The target was a Chitinophaga enzyme of the catechol 2,3-dioxygenase-like lactoylglutathione lyase family: MKLNHANLPVPDVPALRDFFVQYFHFTVLAAPAPDKFVVLRDDAGFILNLMQAKESPEESGYPRNFHIGFFVDTPEQVRAQYAALNAAGIRTGDMEELRRGGFSSVTFYCHAPGGLLVEVSSQS

The starting binder was a nanobody, numbered sequentially along its chain: QVQLVESGGGLVQPGGSLRLSCVASGFISSPHDMNWFRQAPGKEREFVAGVTKTGSFTYYADSVKGRFTVSRDDAKNTVYLQMNSLKPEDTGVYYCKRNGKFGEPPLWGQGTQVTVSS

Computed backbone of the complex, before any changes:
Amino acid sequence: MKLNHANLPVPDVPALRDFFVQYFHFTVLAAPAPDKFVVLRDDAGFILNLMQAKESPEESGYPRNFHIGFFVDTPEQVRAQYAALNAAGIRTGDMEELRRGGFSSVTFYCHAPGGLLVEVSSQS
Amino acid sequence: QVQLVESGGGLVQPGGSLRLSCVASGFISSPHDMNWFRQAPGKEREFVAGVTKTGSFTYYADSVKGRFTVSRDDAKNTVYLQMNSLKPEDTGVYYCKRNGKFGEPPLWGQGTQVTVSS
Repeated sequence: MKLNHANLPVPDVPALRDFFVQYFHFTVLAAPAPDKFVVLRDDAGFILNLMQAKESPEESGYPRNFHIGFFVDTPEQVRAQYAALNAAGIRTGDMEELRRGGFSSVTFYCHAPGGLLVEVSSQS
Repeated sequence: QVQLVESGGGLVQPGGSLRLSCVASGFISSPHDMNWFRQAPGKEREFVAGVTKTGSFTYYADSVKGRFTVSRDDAKNTVYLQMNSLKPEDTGVYYCKRNGKFGEPPLWGQGTQVTVSS
């Protein structure tokens, strides 16, 4: 078996739908309730459900270190995504470049609508 | 407390050049990725150019590519925006923005006015 889907409670389903479609190559597989529940699928077939949080919108914050991440093949792909997200006005942290022993990485975090942290990283 | 102060704005004719500076003041423990944004009256703030803290990567909005150059001088805690071949569409208030370490909010400067008019 493999991990192949997640259900993410979110404060604003249309906003997160548009964010993942526009910047992370997701497609809308189904929208049973377009304002409250949509099903997204990435290029590899991973399923991400966005579900309106049951609590008040003010209670929609995630735990401090919660995030989801995308590994991409090359540092150049990380840089391209970084440039695109900054150009769109999406809040990003600093890009971190690490080289240690035989390990190398280029990584940044961005803030999706509703306070979700999203990591983009290339590891080698 | 770190503050960002932009300067070098002014009135310039179409085709002219300006060099903007963004000076970071206060206690500065490490470099950060830096961006330039601009805002024309009645429009949303839009990205112009950026440079990573190492200086290894620069990136530009399509509308300014080939005309603007971002650079940094960490010894002076300063980021520059060289603007050549200016057009009326480049008119606006130019802001520098500092990204931050994981968990830190971004920091914005107060802006400097650039006006391109004949």

All structures and effects came from comparing computer predictions of the complex, and none was measured.

The first design changed the binder's Pro31 to Lys in CDR1 and Gly100 to Ser in CDR3, and computed binding fell sharply. Position 31 only grazed the target either way. Gly100 had hydrogen-bonded to target Asp94, backbone to backbone, whereas serine bonded to target Arg91, and binder His32 also let go of Asp94. That looser hold may explain the loss, though neither mutation was isolated here. The starting nanobody remained the working design.

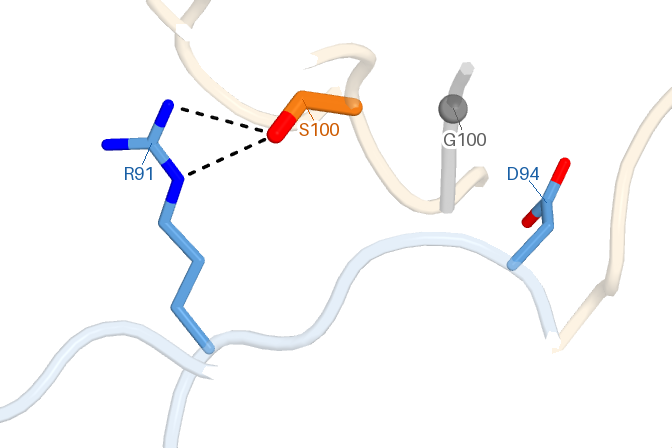
Gly100 to Ser is shown with the old side chain in gray, the new one in orange and target Arg91 and Asp94 in blue. Dashes in these pictures mark polar contacts in a single prediction; some don't hold up in repeat predictions, and the text doesn't count them.

Pairing Asp33 to Leu in CDR1 with Lys53 to Arg in CDR2 brought a large predicted loss. Asp33 had hydrogen-bonded to target Tyr82, Asp94 and Met95, and Lys53 had formed a salt bridge with target Glu96. Leucine's side chain cannot hydrogen-bond, but the complex could not be modelled reliably, so the cause stayed uncertain.

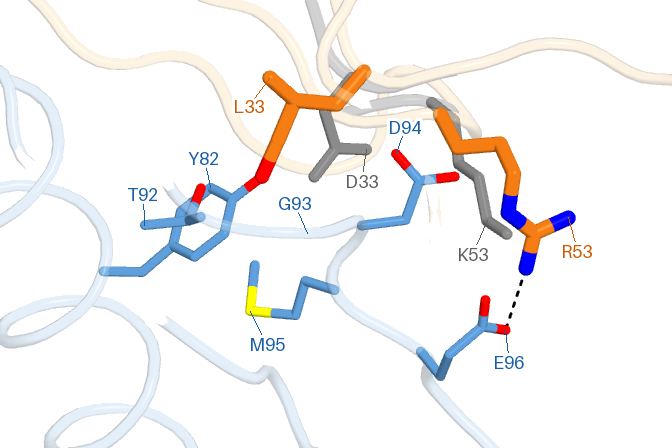
Asp33 to Leu and Lys53 to Arg appear with target Tyr82 and Thr92 through Glu96.

With Phe57 to Ser in CDR2, the nanobody underperformed badly in silico. The ring had rested against Arg79 and Ala83 on a target helix, while the small, polar serine merely brushed Arg79.

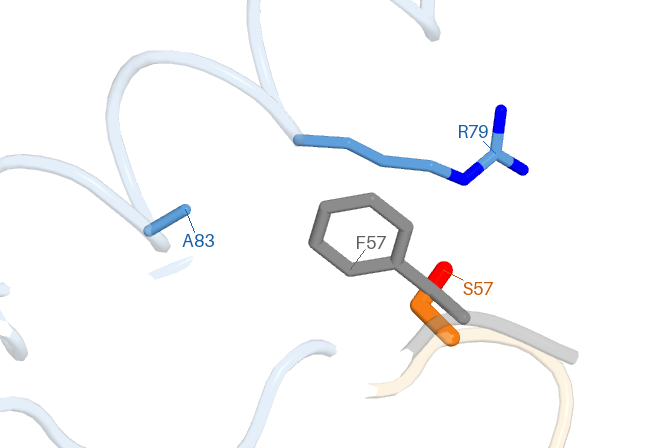
Phe57 to Ser is shown beside target Arg79 and Ala83.

Next came Pro31 to Asn together with Phe57 to Ile, and computed binding dropped steeply. Isoleucine is hydrophobic but lacks phenylalanine's flat face. With no trustworthy placement of the binder, however, the new contacts were unknown, and neither mutation could be singled out.

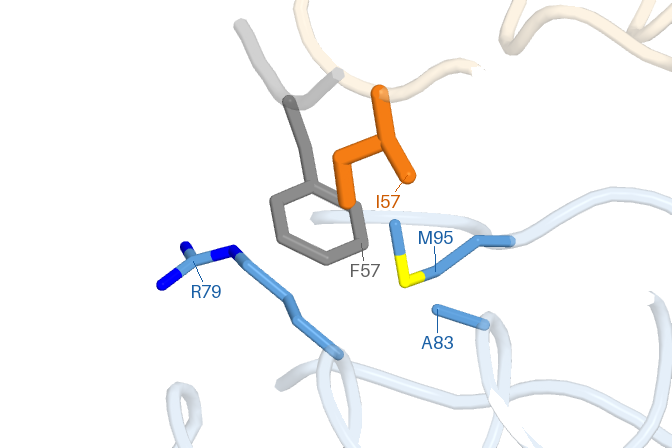
Phe57 to Ile appears with target Arg79, Ala83 and Met95.

Phe57 to Gly, on its own, gave a large predicted loss. Without a side chain, the position made no lasting contact with the target. Taken with the serine result, this suggested that the interface depended on the ring covering target Arg79 and Ala83.

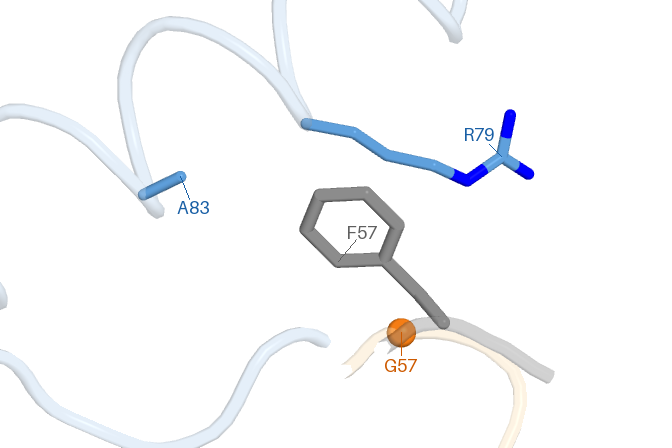
Phe57 to Gly is drawn against target Arg79 and Ala83.

Thr52 to Ile, also in CDR2, outperformed the starting nanobody in silico. Threonine had scarcely reached target Tyr82 and Met95, whereas isoleucine settled against both. A larger, nonpolar side chain probably suited these aromatic and sulfur-containing neighbors. Binder Asn35 and Asn99 also gained hydrogen bonds to target Asn86. This became the working design.

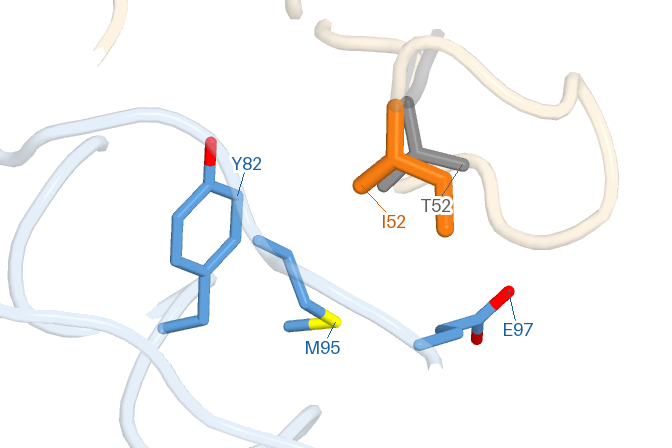
Thr52 to Ile is shown with target Tyr82, Met95 and Glu97.

When Asp33 to Asn was combined with Phe102 to Leu in CDR3, computed binding went down. Leucine kept the ring's contacts with target Tyr109 and Leu117. Asparagine removed a negative charge close to target Asp94, which might have seemed helpful, but it lost the hydrogen bond to the backbone of target Met95. Bonds from other binder residues to target Asn86 and Thr92 vanished too. This polar network may have mattered more than the repulsion, although the mutations were not separated.

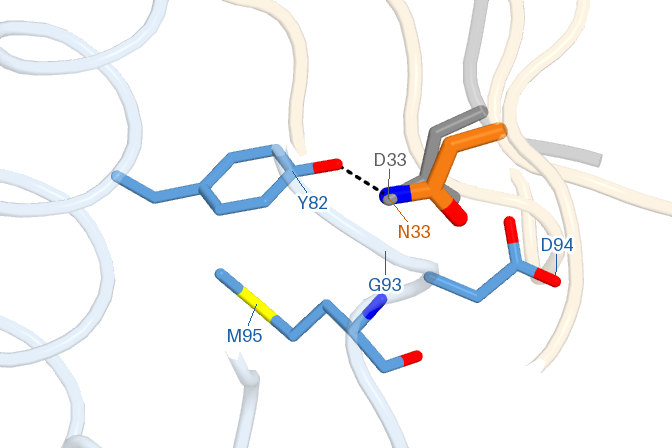
Asp33 to Asn appears among target Tyr82, Gly93, Asp94 and Met95.

Phe102 to Val produced a predicted gain. Valine still lay against Tyr109 and Leu117 on the target's strands, so a compact hydrophobic group seemed sufficient there. The contacts did not explain the improvement, since the only other change was a lost bond between binder Asn35 and target Asn86. Val102 joined Ile52 in the working design.

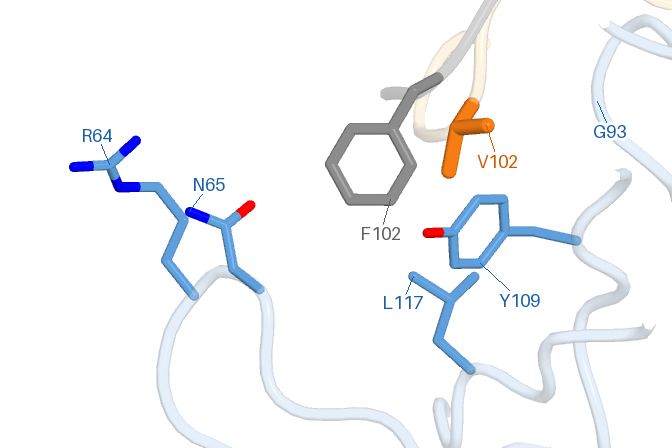
Phe102 to Val is drawn with target Arg64, Asn65, Gly93, Tyr109 and Leu117.

Ser30 to Glu in CDR1 left computed binding essentially unchanged. Neither residue made a persistent contact with the target, and the mutation was set aside.

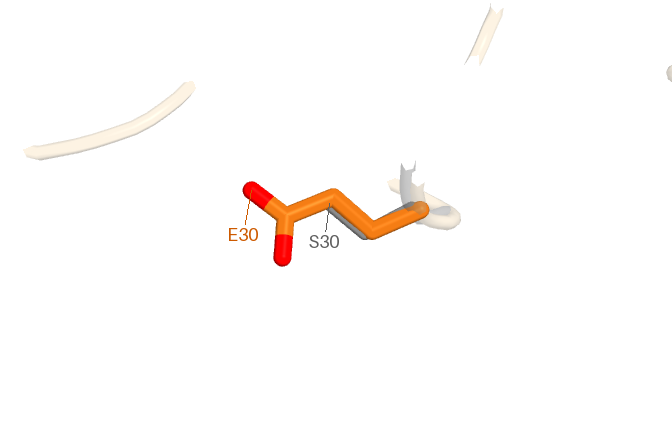
Ser30 to Glu is shown with no target residue near enough to draw.

Gly100 to Ser, this time alone, underperformed the working design in silico. Glycine's backbone had hydrogen-bonded to target Asp94, but serine only skimmed that loop, and binder Glu104 lost its backbone bond to target Arg91. Glycine's small size and flexibility probably let the two backbones approach closely.

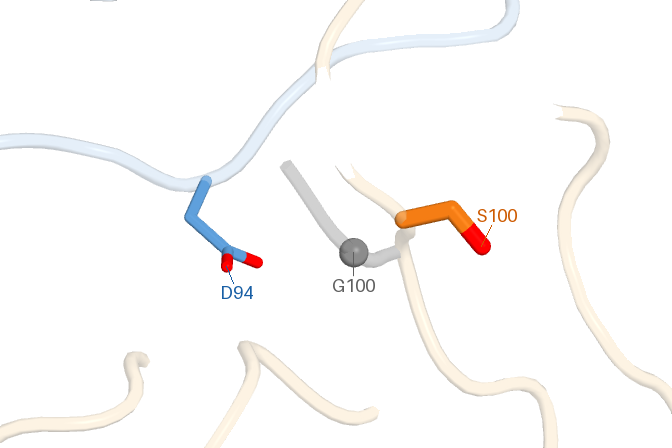
Gly100 to Ser appears next to target Asp94.

Changing Tyr59 to Leu in CDR2 led to a predicted loss. Tyrosine had spanned Tyr82, Ala83 and Asn86 on the target helix, and leucine fell short of Asn86. Binder Asn99 also lost its bond to that residue, and binder Asp33 its packing against Tyr82. The helix seemed to favor a broader side chain.

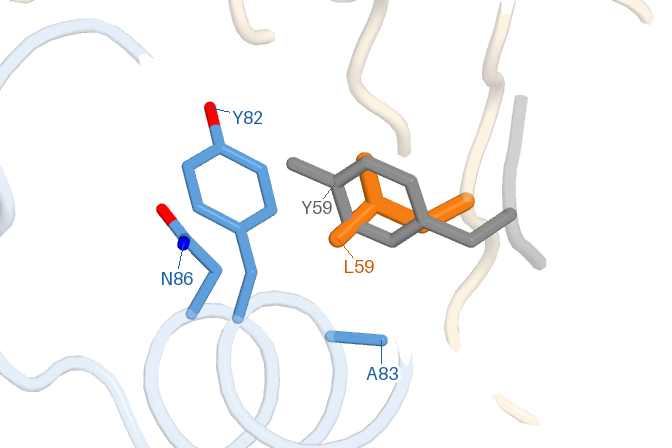
Tyr59 to Leu is shown against target Tyr82, Ala83 and Asn86.

A design carrying Ser56 to Trp in CDR2 came out about level in silico. Serine had lightly touched target Glu97, while tryptophan hydrogen-bonded to it and leaned on target Arg79. The added contacts brought no evident benefit, so serine stayed.

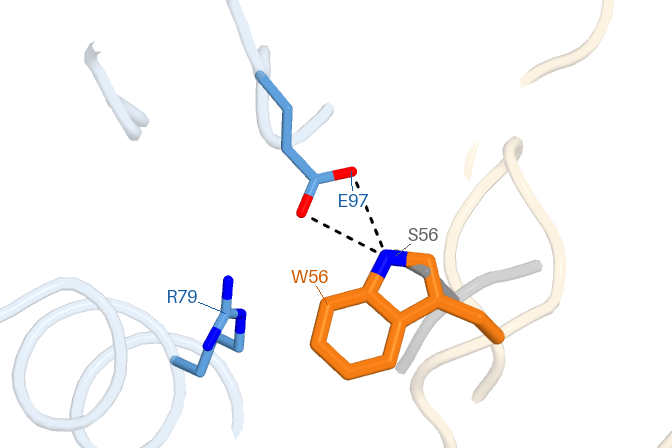
Ser56 to Trp is drawn with target Arg79 and Glu97.

Ser56 to Arg made little difference to computed binding. Arginine formed a salt bridge with target Glu97, but it also approached the positive charge of target Arg99, and binder Thr54 lost its bond to Glu97. These effects may have cancelled, and the mutation was not kept.

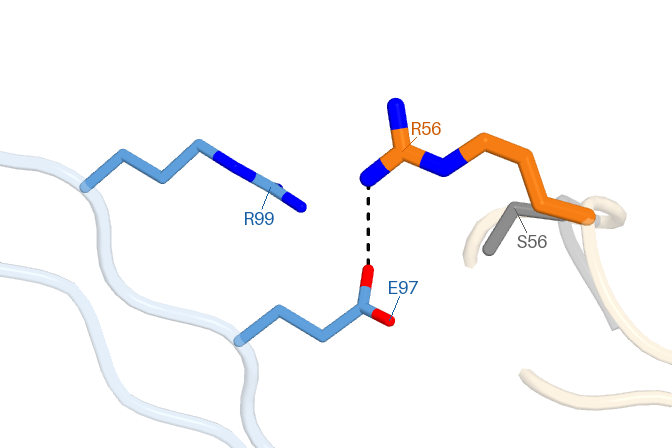
Ser56 to Arg appears with target Glu97 and Arg99.

Pro105 to Leu in CDR3 gave neither a predicted gain nor a loss. Both residues sat at the fringe of the interface, just reaching target Arg91, and proline was retained.

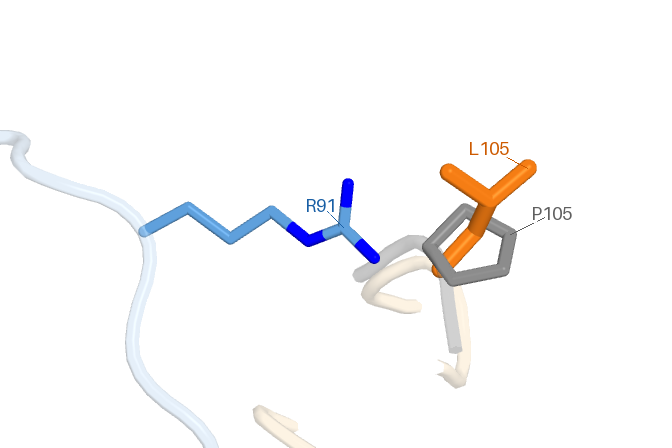
Pro105 to Leu is shown near target Arg91.

One position along, Pro106 to Phe sent computed binding down. Both side chains lay against target Arg91. Elsewhere, binder Phe57 slipped off target Ala83, while binder Asn99 gained packing with target Thr92. Proline's rigidity may have helped to position the loop, but the local contacts gave no clear explanation.

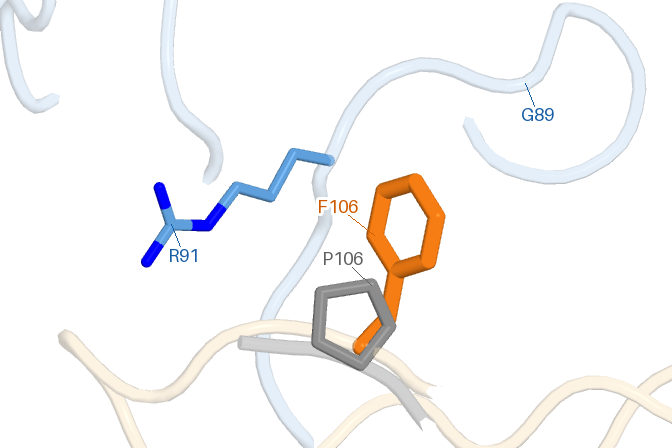
Pro106 to Phe is drawn beside target Gly89 and Arg91.

For Asp33 to Trp, the predicted loss was large. Aspartate had fitted closely among target Tyr82, Asp94 and Met95, and with tryptophan no dependable arrangement of the complex emerged. The bulky ring probably could neither fit that space nor replace the hydrogen bonds.

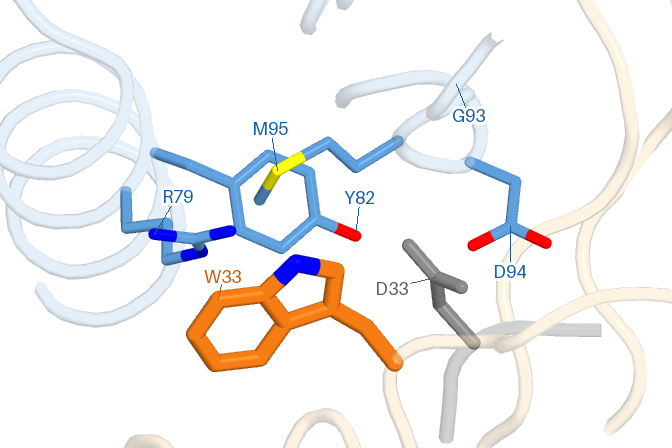
Asp33 to Trp appears with target Arg79, Tyr82, Gly93, Asp94 and Met95.

Tyr59 to Trp roughly matched the working design in silico. Unlike leucine, tryptophan preserved the contacts with target Tyr82, Ala83 and Asn86, which supported a preference for a broad aromatic face. Binder Thr54 lost its bond to target Glu97, and tyrosine stayed in place.

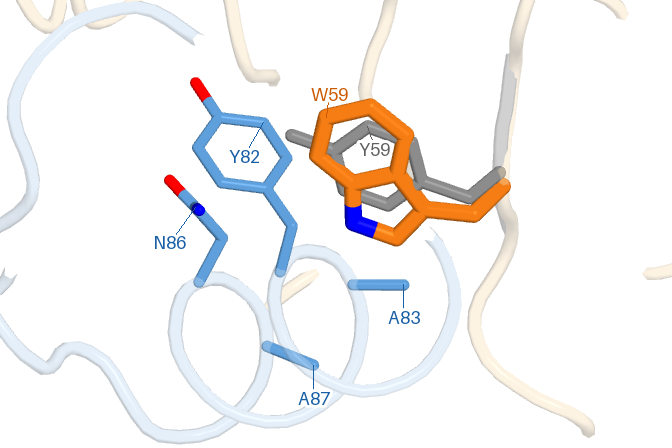
Tyr59 to Trp is shown along target Tyr82, Ala83, Asn86 and Ala87.

Another design combined Thr54 to Ser in CDR2 with Gly103 to Tyr in CDR3, and computed binding went up. Serine kept threonine's hydrogen bond to target Glu97. Glycine had only grazed target Arg91 and His111, whereas tyrosine lay against target Arg64, bonded to the backbone of target Asn65 and used its own backbone to bond to Arg91. Binder Asn35 regained its bond to target Asn86 and the backbone of binder Val102 bonded to His111, though binder Tyr59 lost its packing against Asn86. The new contacts pointed toward tyrosine, but neither mutation was tested alone. Both were carried forward.

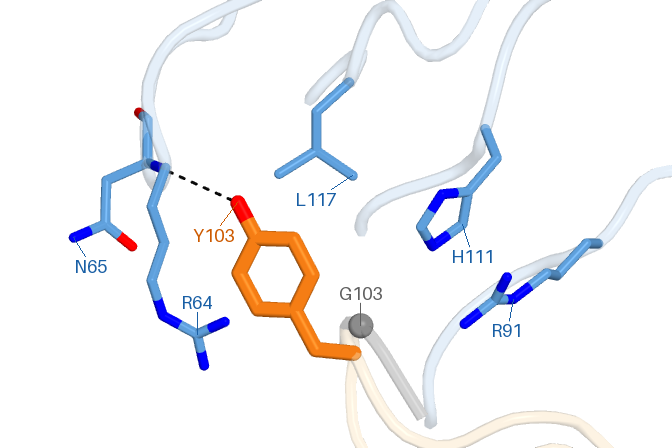
Gly103 to Tyr is drawn with target Arg64, Asn65, Arg91, His111 and Leu117.

That design was the best overall. With Thr52 to Ile, Thr54 to Ser, Phe102 to Val and Gly103 to Tyr, it far outperformed the starting nanobody in silico, and its interface was predicted with confidence.

Its sequence was: QVQLVESGGGLVQPGGSLRLSCVASGFISSPHDMNWFRQAPGKEREFVAGVIKSGSFTYYADSVKGRFTVSRDDAKNTVYLQMNSLKPEDTGVYYCKRNGKVYEPPLWGQGTQVTVSS

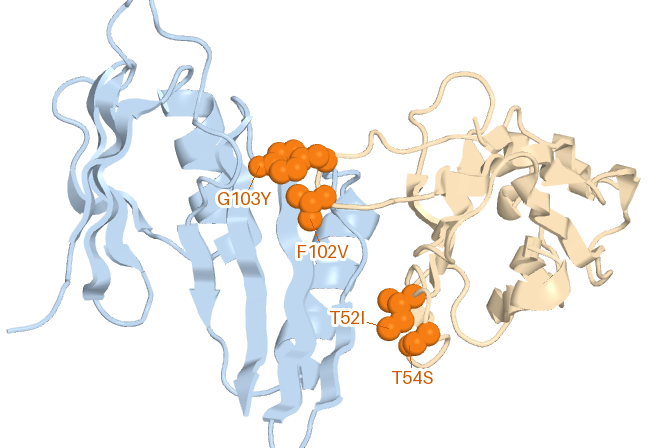
The whole complex is shown with the target in pale blue, the binder in pale orange and the mutated side chains as orange spheres.

Taken together, the predictions favored a binder with a close polar fit at the center and hydrophobic packing around it. At the center, binder His32, Asp33, Asn99 and Gly100 hydrogen-bonded to target Tyr82 and the loop from Thr92 to Met95. Along the target helix, the preferred binder residues were phenylalanine at 57 and a broad aromatic at 59, with isoleucine at 52 reaching target Tyr82 and Met95. In CDR3, the predictions favored a compact valine at 102 against target Tyr109 and Leu117, and proline at 106 beside target Arg91. Tyrosine at 103, reaching target Arg64 and Asn65, was favored in combination with serine at 54.

The predictions argued against shrinking binder Phe57, trading the ring at 59 for leucine, adding a side chain at 100 or putting phenylalanine at 106. Every design that replaced Asp33 also fared worse, despite the like charge nearby, although only tryptophan was tried alone. The mutations at 30, 56 and 105 offered no predicted advantage, even when they added a contact or a salt bridge.